The target was the protein component of bacterial ribonuclease P, the enzyme that trims the 5′ ends of precursor tRNAs. The site combined a strand and its flanking loops with a neighboring helix, a surface rich in arginine and lysine with two accessible tryptophans.

Target sequence: MHATKDDIKATSRLTQQAAFDSLRKTKIRWVSKGFALQAMQATTPSEQLGFCIIASKKTAKSAVLRNRMRRRLRAVALEILPHHAKSGMDYMVVARKDAPTLGIEELRRDMVWCLKRLDLLKDVS

The binder was an antibody Fv, starting from this sequence: VH: QVQLVQSGAEVKKPGASVKVSCKASGYTFTDYAINWMRQAPGQGLEWMGWIFQGSPRTTYADKFQGRVTFTLDTSISTAYMELSRLRSDDTAVYYCARESPGSPGGTLDYWGQGTLVTVSS VL: DVVMTQSPLSLPVTLGQPASISCRSSQSLVNSDGYNALHWYLQKPGQSPQLLIYLASDRDSGVPDRFSGSGSGTDFTLKISRVEAEDVGVYYCMQILGDLYTFGQGTKLEIK

The two are predicted to dock like this:
Amino acid sequence: MHATKDDIKATSRLTQQAAFDSLRKTKIRWVSKGFALQAMQATTPSEQLGFCIIASKKTAKSAVLRNRMRRRLRAVALEILPHHAKSGMDYMVVARKDAPTLGIEELRRDMVWCLKRLDLLKDVS
Amino acid sequence: QVQLVQSGAEVKKPGASVKVSCKASGYTFTDYAINWMRQAPGQGLEWMGWIFQGSPRTTYADKFQGRVTFTLDTSISTAYMELSRLRSDDTAVYYCARESPGSPGGTLDYWGQGTLVTVSS
Amino acid sequence: DVVMTQSPLSLPVTLGQPASISCRSSQSLVNSDGYNALHWYLQKPGQSPQLLIYLASDRDSGVPDRFSGSGSGTDFTLKISRVEAEDVGVYYCMQILGDLYTFGQGTKLEIK
């Protein structure tokens, strides 16, 4: 399944440094092989789901590799978060070193799994 | 080198409580859930639940709900299991195990050596 | 409440011969992603358990290819193509479908 125009419009990038700082420090987090998923209650209610992707120099020194991590994780987040994640939250996806080498299907499964572990799956049938 | 080292054997009387420790080393402690299992003498494995440091989240098997408490001390990379109102049928070896991160869950890749708890009058 | 039933509970085998262990669940273990939420563990004498097979059929790193897992839904099988002395121990299946995990009763494999 790929993201549609409606799914893209339901997501946004976080633009404020305070929101990034809160997400980095949140205790609402779960870890998978390729990324950690973190969440914080959104300060402003919105129909759009806020998220960001982080790939730091601590995770990978190569800028080319960090860009690949971000692109892969962004594609997964755009597909998974609008359909599966509870609203009213901002999300952060923090890349781990295995992100560029894991299969895309595994990254998808892991994002849903992290949402389940955090009790952040929305009720869909 | 990943290692989970548990506290030593304990002898308890019925009605008492026991607290077993599980000290982790060789990995980032807060990235992995810790599961607890037990095994009565001559019997099979029984899953008790897990704990994870994110918003300290716990899950307990129904059989142990209300009698077991899991805690973590992340400053010393140690997990604890406390079982209260002990009965003779709580005599078992208790294990901690690290759960590898990511789907499918339940991949318990490193185990502690086990802690024998004996409950007798 | 997922109930896991293993058979046989005791399995004496001659060295070099095959062995087969069955695990059945009271409900389907197919998760929402289409994968079977079942793992196999081996507990060798005097040791803590170790993971052998995850997701019904995938061998963990370092597990010999004489071990294979199969099955789907409610019926699962662990096979050892040629039993070796080091394979002695108790084999457990474990379901991981929901938030609550369940072990089977175990199958004790011994050499005749």

Antibody residues carry HC (heavy chain) or LC (light chain), and unprefixed residues belong to the target. Numbering is sequential along each chain, not by an antibody scheme. All structures and binding effects here were computed, and none was measured in a laboratory.

## Mutant 1: HC S103T

HC S103, in CDR-H3, lay against R109 and W113, and its backbone hydrogen-bonded to D110. In our computational screen, threonine here was predicted to weaken binding sharply. No reliable pose emerged, so contacts could not explain the loss. Threonine branches right beside the backbone, which may have disturbed the loop's shape.

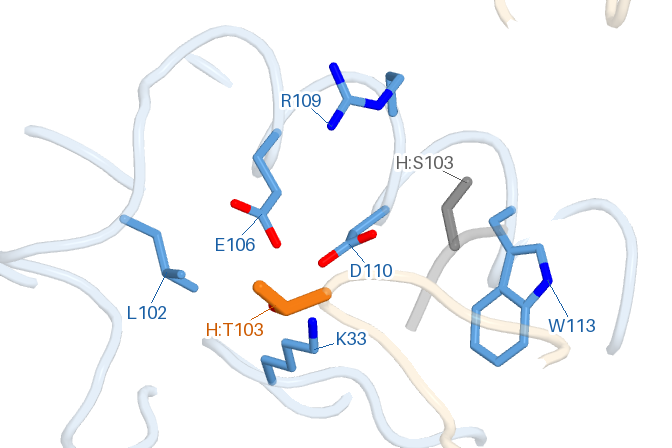
HC S103T laid onto the earlier pose near R109, D110 and W113, with the old side chain gray, the new one orange and target residues blue. Each close-up shows one of several predicted models, with close polar atoms joined by dashes; the text follows the consensus of the predictions, so the two can differ.

## Mutant 2: HC S103M + HC P104V

This pair replaced the same serine along with HC P104, which only grazed W113. After both edits, predicted affinity was far lower than for the starting design, and the antibody could not be placed with confidence. Losing proline's rigidity might have unsettled the loop, though either edit could have been responsible.

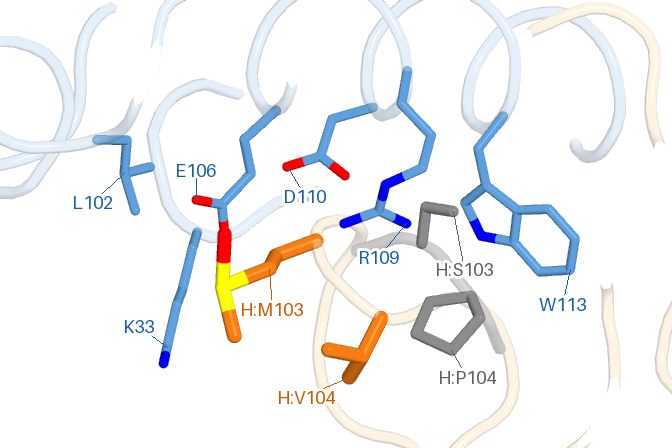
HC S103M + HC P104V beside E106, R109, D110 and W113.

## Mutant 3: HC S55A + LC Y35M

HC S55, in CDR-H2, shared a backbone hydrogen bond with K27, while LC Y35, in CDR-L1, leaned on R109 and hydrogen-bonded to it. This mutant was expected to bind more weakly than the starting design. The alanine kept the backbone bond and added contact with K27. The methionine still touched R109 but made no hydrogen bond, leaving the lost tyrosine hydroxyl as a plausible but unproven cause.

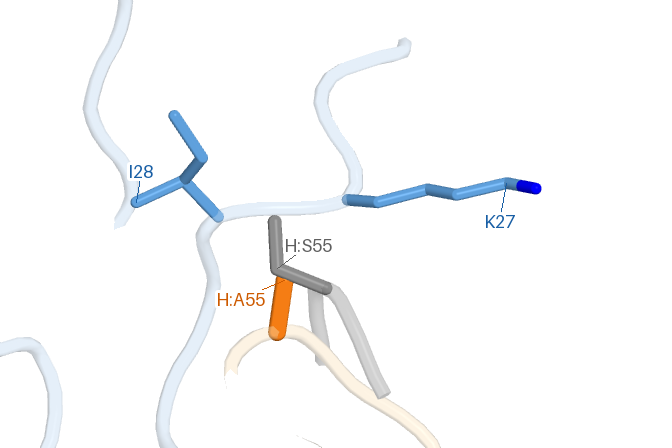
HC S55A next to K27 and I28.

## Mutant 4: HC P104L + HC G105L

Both CDR-H3 residues brushed W113, and HC G105 also lightly touched R117. With two leucines in their place, modelled binding moved steeply downward, and no dependable pose was found. Since the old residues contributed so little contact, their value may have been in shaping the loop.

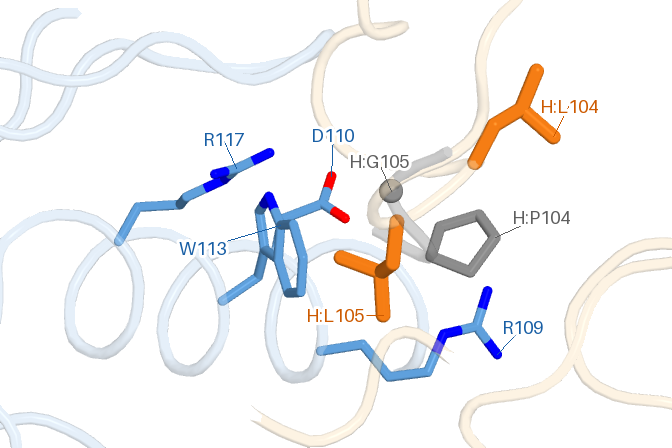
HC P104L + HC G105L near R109, D110, W113 and R117.

## Mutant 5: HC P101L

HC P101, also in CDR-H3, rested against S32. Introducing leucine improved predicted affinity, and this mutant became the current lead. The new residue covered V31, S32 and K33 and formed a backbone-to-backbone hydrogen bond with K33. Leucine reaches farther than proline and has a backbone NH, which proline lacks, so both packing and backbone pairing may have helped.

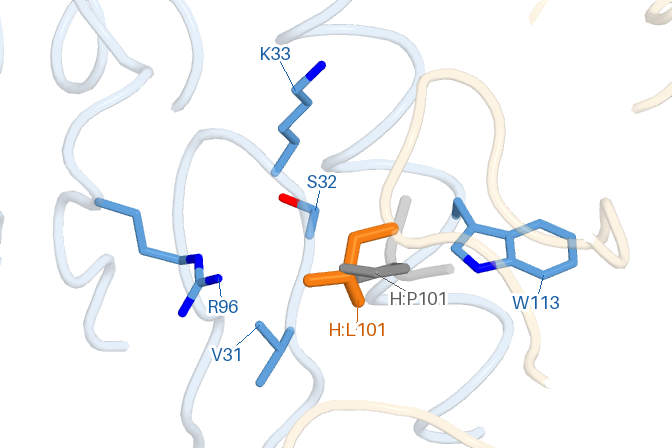
HC P101L alongside V31, S32 and K33.

## Mutant 6: HC W50R

HC W50, in CDR-H2, sat against W30 and R117. Arginine was predicted to leave binding about unchanged, and the edit was not kept. It put a positive charge near R117, and the pose shifted. HC L101 lost its bond to K33, while HC S103 traded the current lead's E106 contact and D110 hydrogen bond for contact with W113. These changes did not explain the neutral result.

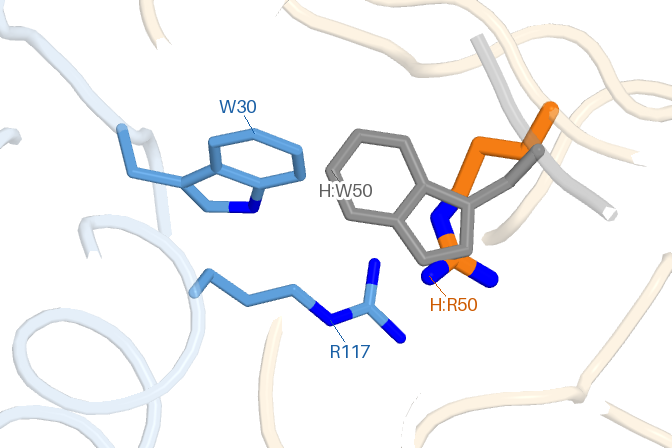
HC W50R with W30 and R117.

## Mutant 7: HC S103G

In the current lead, HC S103 touched E106 and hydrogen-bonded to D110. After the change to glycine, computed affinity was lower. Glycine bonded to D110 through its backbone, but the E106 contact disappeared, as did the bond between HC L101 and K33. HC S55 gained contact with I28. Removing the side chain probably left CDR-H3 less firmly seated.

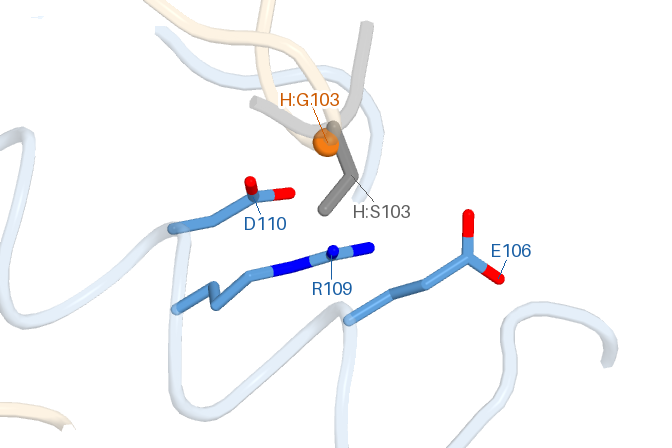
HC S103G near E106, R109 and D110.

## Mutant 8: HC S55K

HC S55 held K27 through a bond between their backbones. The lysine mutant was expected to bind about as tightly as the current lead, which stayed in place. The bond survived, and the lysine added contact with K27. An interaction made by the backbone plausibly cared little about the side chain attached.

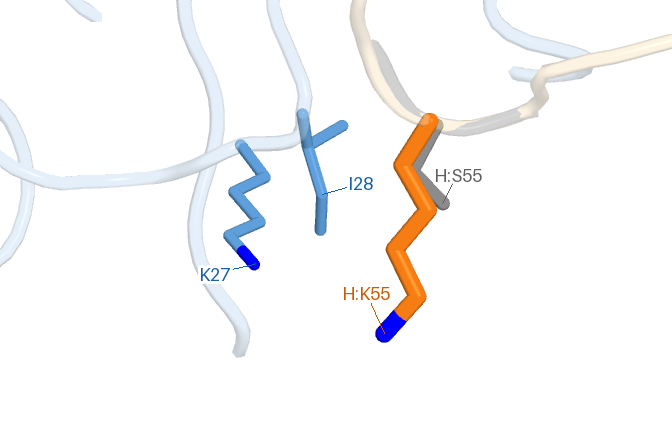
HC S55K beside K27 and I28.

## Mutant 9: HC E99R + HC G105W

In CDR-H3, HC E99 formed a salt bridge with R117, while HC G105 skimmed D110 and W113. Per the model, binding after these edits fell far below that of the current lead, with no trustworthy pose. Reversing the charge opposite R117 could have turned attraction into repulsion, and tryptophan could have crowded the loop. The two effects could not be separated.

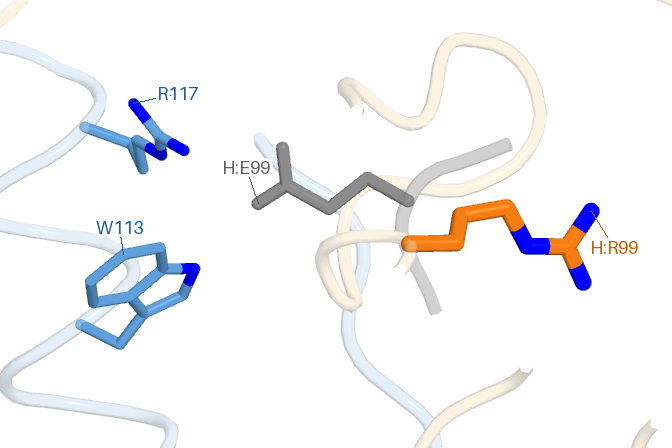
HC E99R with W113 and R117.

## Mutant 10: LC L55Q

LC L55, in CDR-L2, lay against R109. With glutamine introduced, predicted affinity was roughly conserved, and the edit was not carried forward. Glutamine hardly reached R109, but LC Y35 regained a hydrogen bond to that arginine and HC S55 picked up contact with I28. These small losses and gains may have cancelled out.

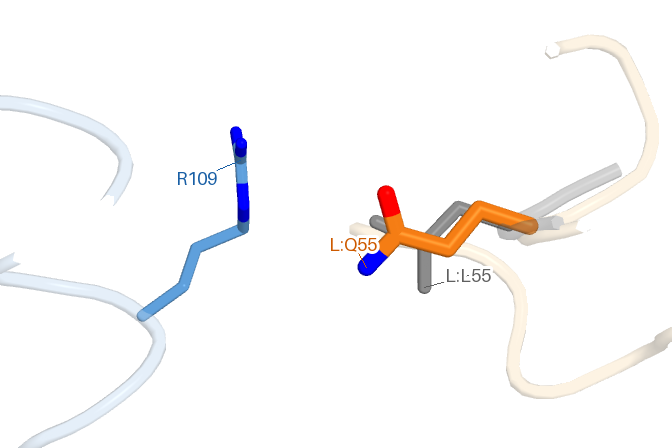
LC L55Q next to R109.

## Mutant 11: HC D31Y + HC W50Y

HC D31, in CDR-H1, made salt bridges with R29 and R96 and touched V31, while HC W50 contacted W30 and R117. The two tyrosines were predicted to weaken binding greatly, and no convincing pose emerged. Because HC W50 had tolerated arginine, losing the aspartate's negative charge seemed the likelier cause, although that edit was never tested alone.

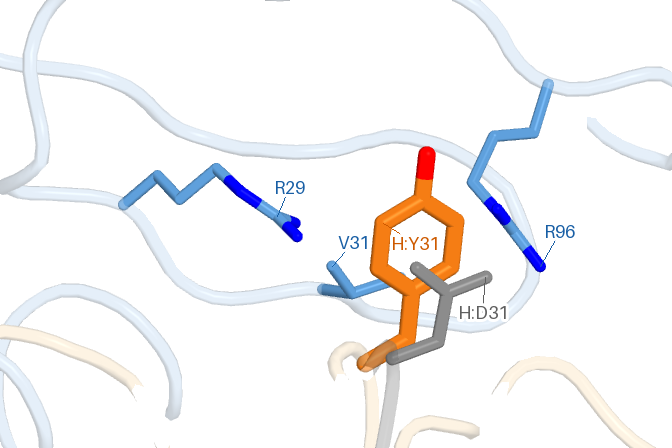
HC D31Y laid onto the earlier pose beside R29, V31 and R96.

## Mutant 12: HC F52Y + LC D33Y

HC F52, in CDR-H2, rested on W30, and LC D33, in CDR-L1, touched V112. After both edits, predicted affinity was higher, and they joined HC P101L in the current lead.

HC Y52 kept the W30 contact and added a hydrogen bond to the backbone of V31, something phenylalanine's bare ring could not offer. LC Y33 spread across I80, E105, R108, R109 and V112 and hydrogen-bonded to E105. Tyrosine suits such mixed surfaces, since its ring can lie on hydrophobic groups and arginine side chains while its hydroxyl finds a polar partner. Either edit, or both, could have supplied the gain.

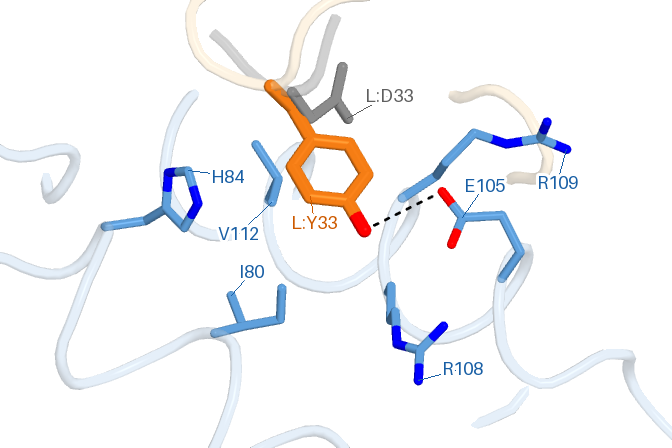
LC D33Y among I80, H84, E105, R108, R109 and V112.

## Mutant 13: HC G54A + HC G105S

HC G54, in CDR-H2, made only glancing contact with K27, as HC G105 did with W113. This mutant was expected to bind much more weakly than the current lead.

The serine hydrogen-bonded to D110 and pressed against W113, and the alanine grazed K27 and R29. However, the pose shifted, costing HC S55 its bond and contact with K27 and HC P56 its contact with L118. One or both glycines may have allowed a backbone shape worth more than the new bonds.

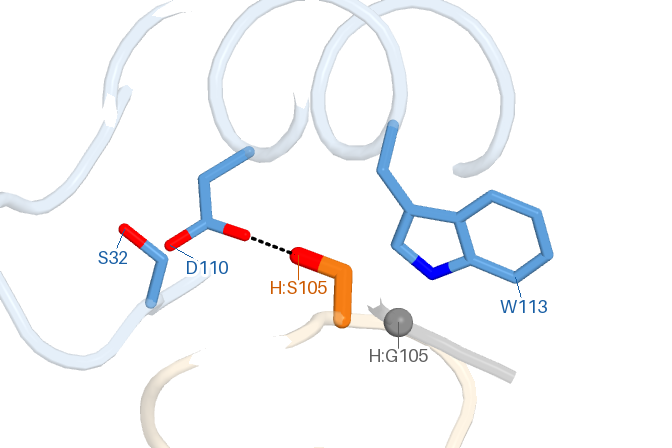
HC G105S near S32, D110 and W113.

## Mutant 14: HC S103W + HC G105S

HC S103 contacted E106 and bonded to D110, while HC G105 just reached W113. With both replaced, modelled binding moved downward from the current lead. The tryptophan lay against E106 and R109 without the D110 bond, and the new serine met W113. Meanwhile, LC Y33 lost I80, LC Y35 lost a hydrogen bond to E105, and LC L55 lost R109. The added bulk may have nudged the light chain away.

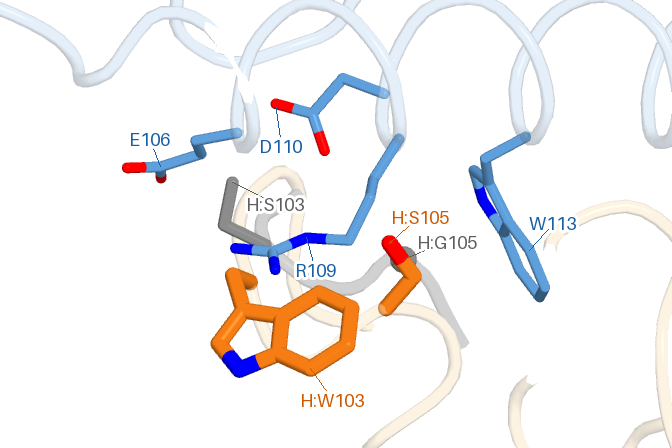
HC S103W + HC G105S with E106, R109, D110 and W113.

## Mutant 15: HC G105K + LC Y33A

HC G105 had only its faint W113 contact, whereas LC Y33 covered I80, E105, R108, R109 and V112. Introduced together, the edits compromised predicted affinity. The antibody adopted a different pose, with the lysine against K116 and R117 and salt-bridged to D119, and the alanine against K86 and D119. Losing the tyrosine's broad footing, adding a long charged side chain, or both may have driven the move.

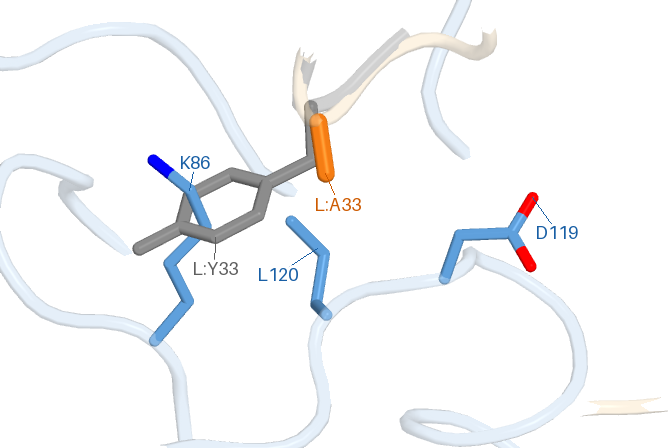
LC Y33A near K86, D119 and L120, with the old binder laid onto the new pose.

## Mutant 16: HC A33K + HC L101W

HC A33, in CDR-H1, touched W30, and HC L101 lay along V31, S32 and K33. This pair was predicted to weaken binding severely, and no pose could be assigned with confidence. Both edits added bulk, and the lysine brought positive charge to an already basic site, so crowding or repulsion may have been to blame.

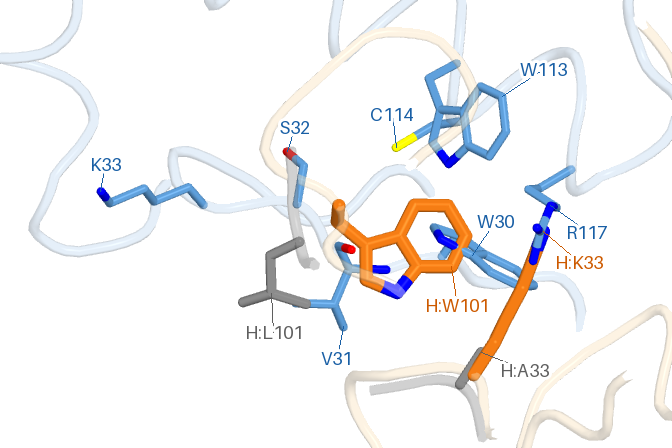
HC A33K + HC L101W laid onto the earlier pose near W30, V31, S32, K33 and W113.

## The design and its lessons

The best design overall was mutant 12, carrying HC F52Y + HC P101L + LC D33Y. It was predicted to bind far better than the starting design, and its interface was modelled with confidence.

Final sequence: VH: QVQLVQSGAEVKKPGASVKVSCKASGYTFTDYAINWMRQAPGQGLEWMGWIYQGSPRTTYADKFQGRVTFTLDTSISTAYMELSRLRSDDTAVYYCARESLGSPGGTLDYWGQGTLVTVSS VL: DVVMTQSPLSLPVTLGQPASISCRSSQSLVNSYGYNALHWYLQKPGQSPQLLIYLASDRDSGVPDRFSGSGSGTDFTLKISRVEAEDVGVYYCMQILGDLYTFGQGTKLEIK

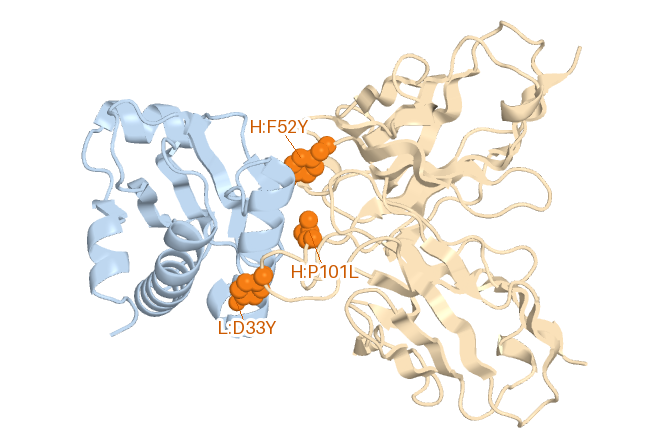
The whole final complex, with the target pale blue, the binder pale orange and the side chains that differ from the start as orange spheres.

Along the target's strand, the predictions favored leucine at HC 101 to cover V31 through K33, and tyrosine at HC 52 to meet both W30 and the V31 backbone. On the helical side, they favored tyrosines at LC 33 and LC 35, combining packing around R109 with hydrogen bonds to E105. Acidic residues at HC 31 and HC 99 complemented R96 and R117. The evidence for these tyrosines and acids came from paired edits, so their individual contributions remained uncertain.

At HC 103, the predictions preferred a small, polar serine facing D110 over every replacement tried. HC 50, HC 55 and LC 55 were more forgiving, each accepting a substitution with little predicted effect.

The predictions argued against removing the acidic residues, adding bulk at HC 33 and HC 101 together, or replacing HC G54, HC P104 or HC G105. Those last three scarcely touched the target, yet every paired edit involving them lowered predicted binding, which suggested that preserving loop shape mattered alongside adding contacts.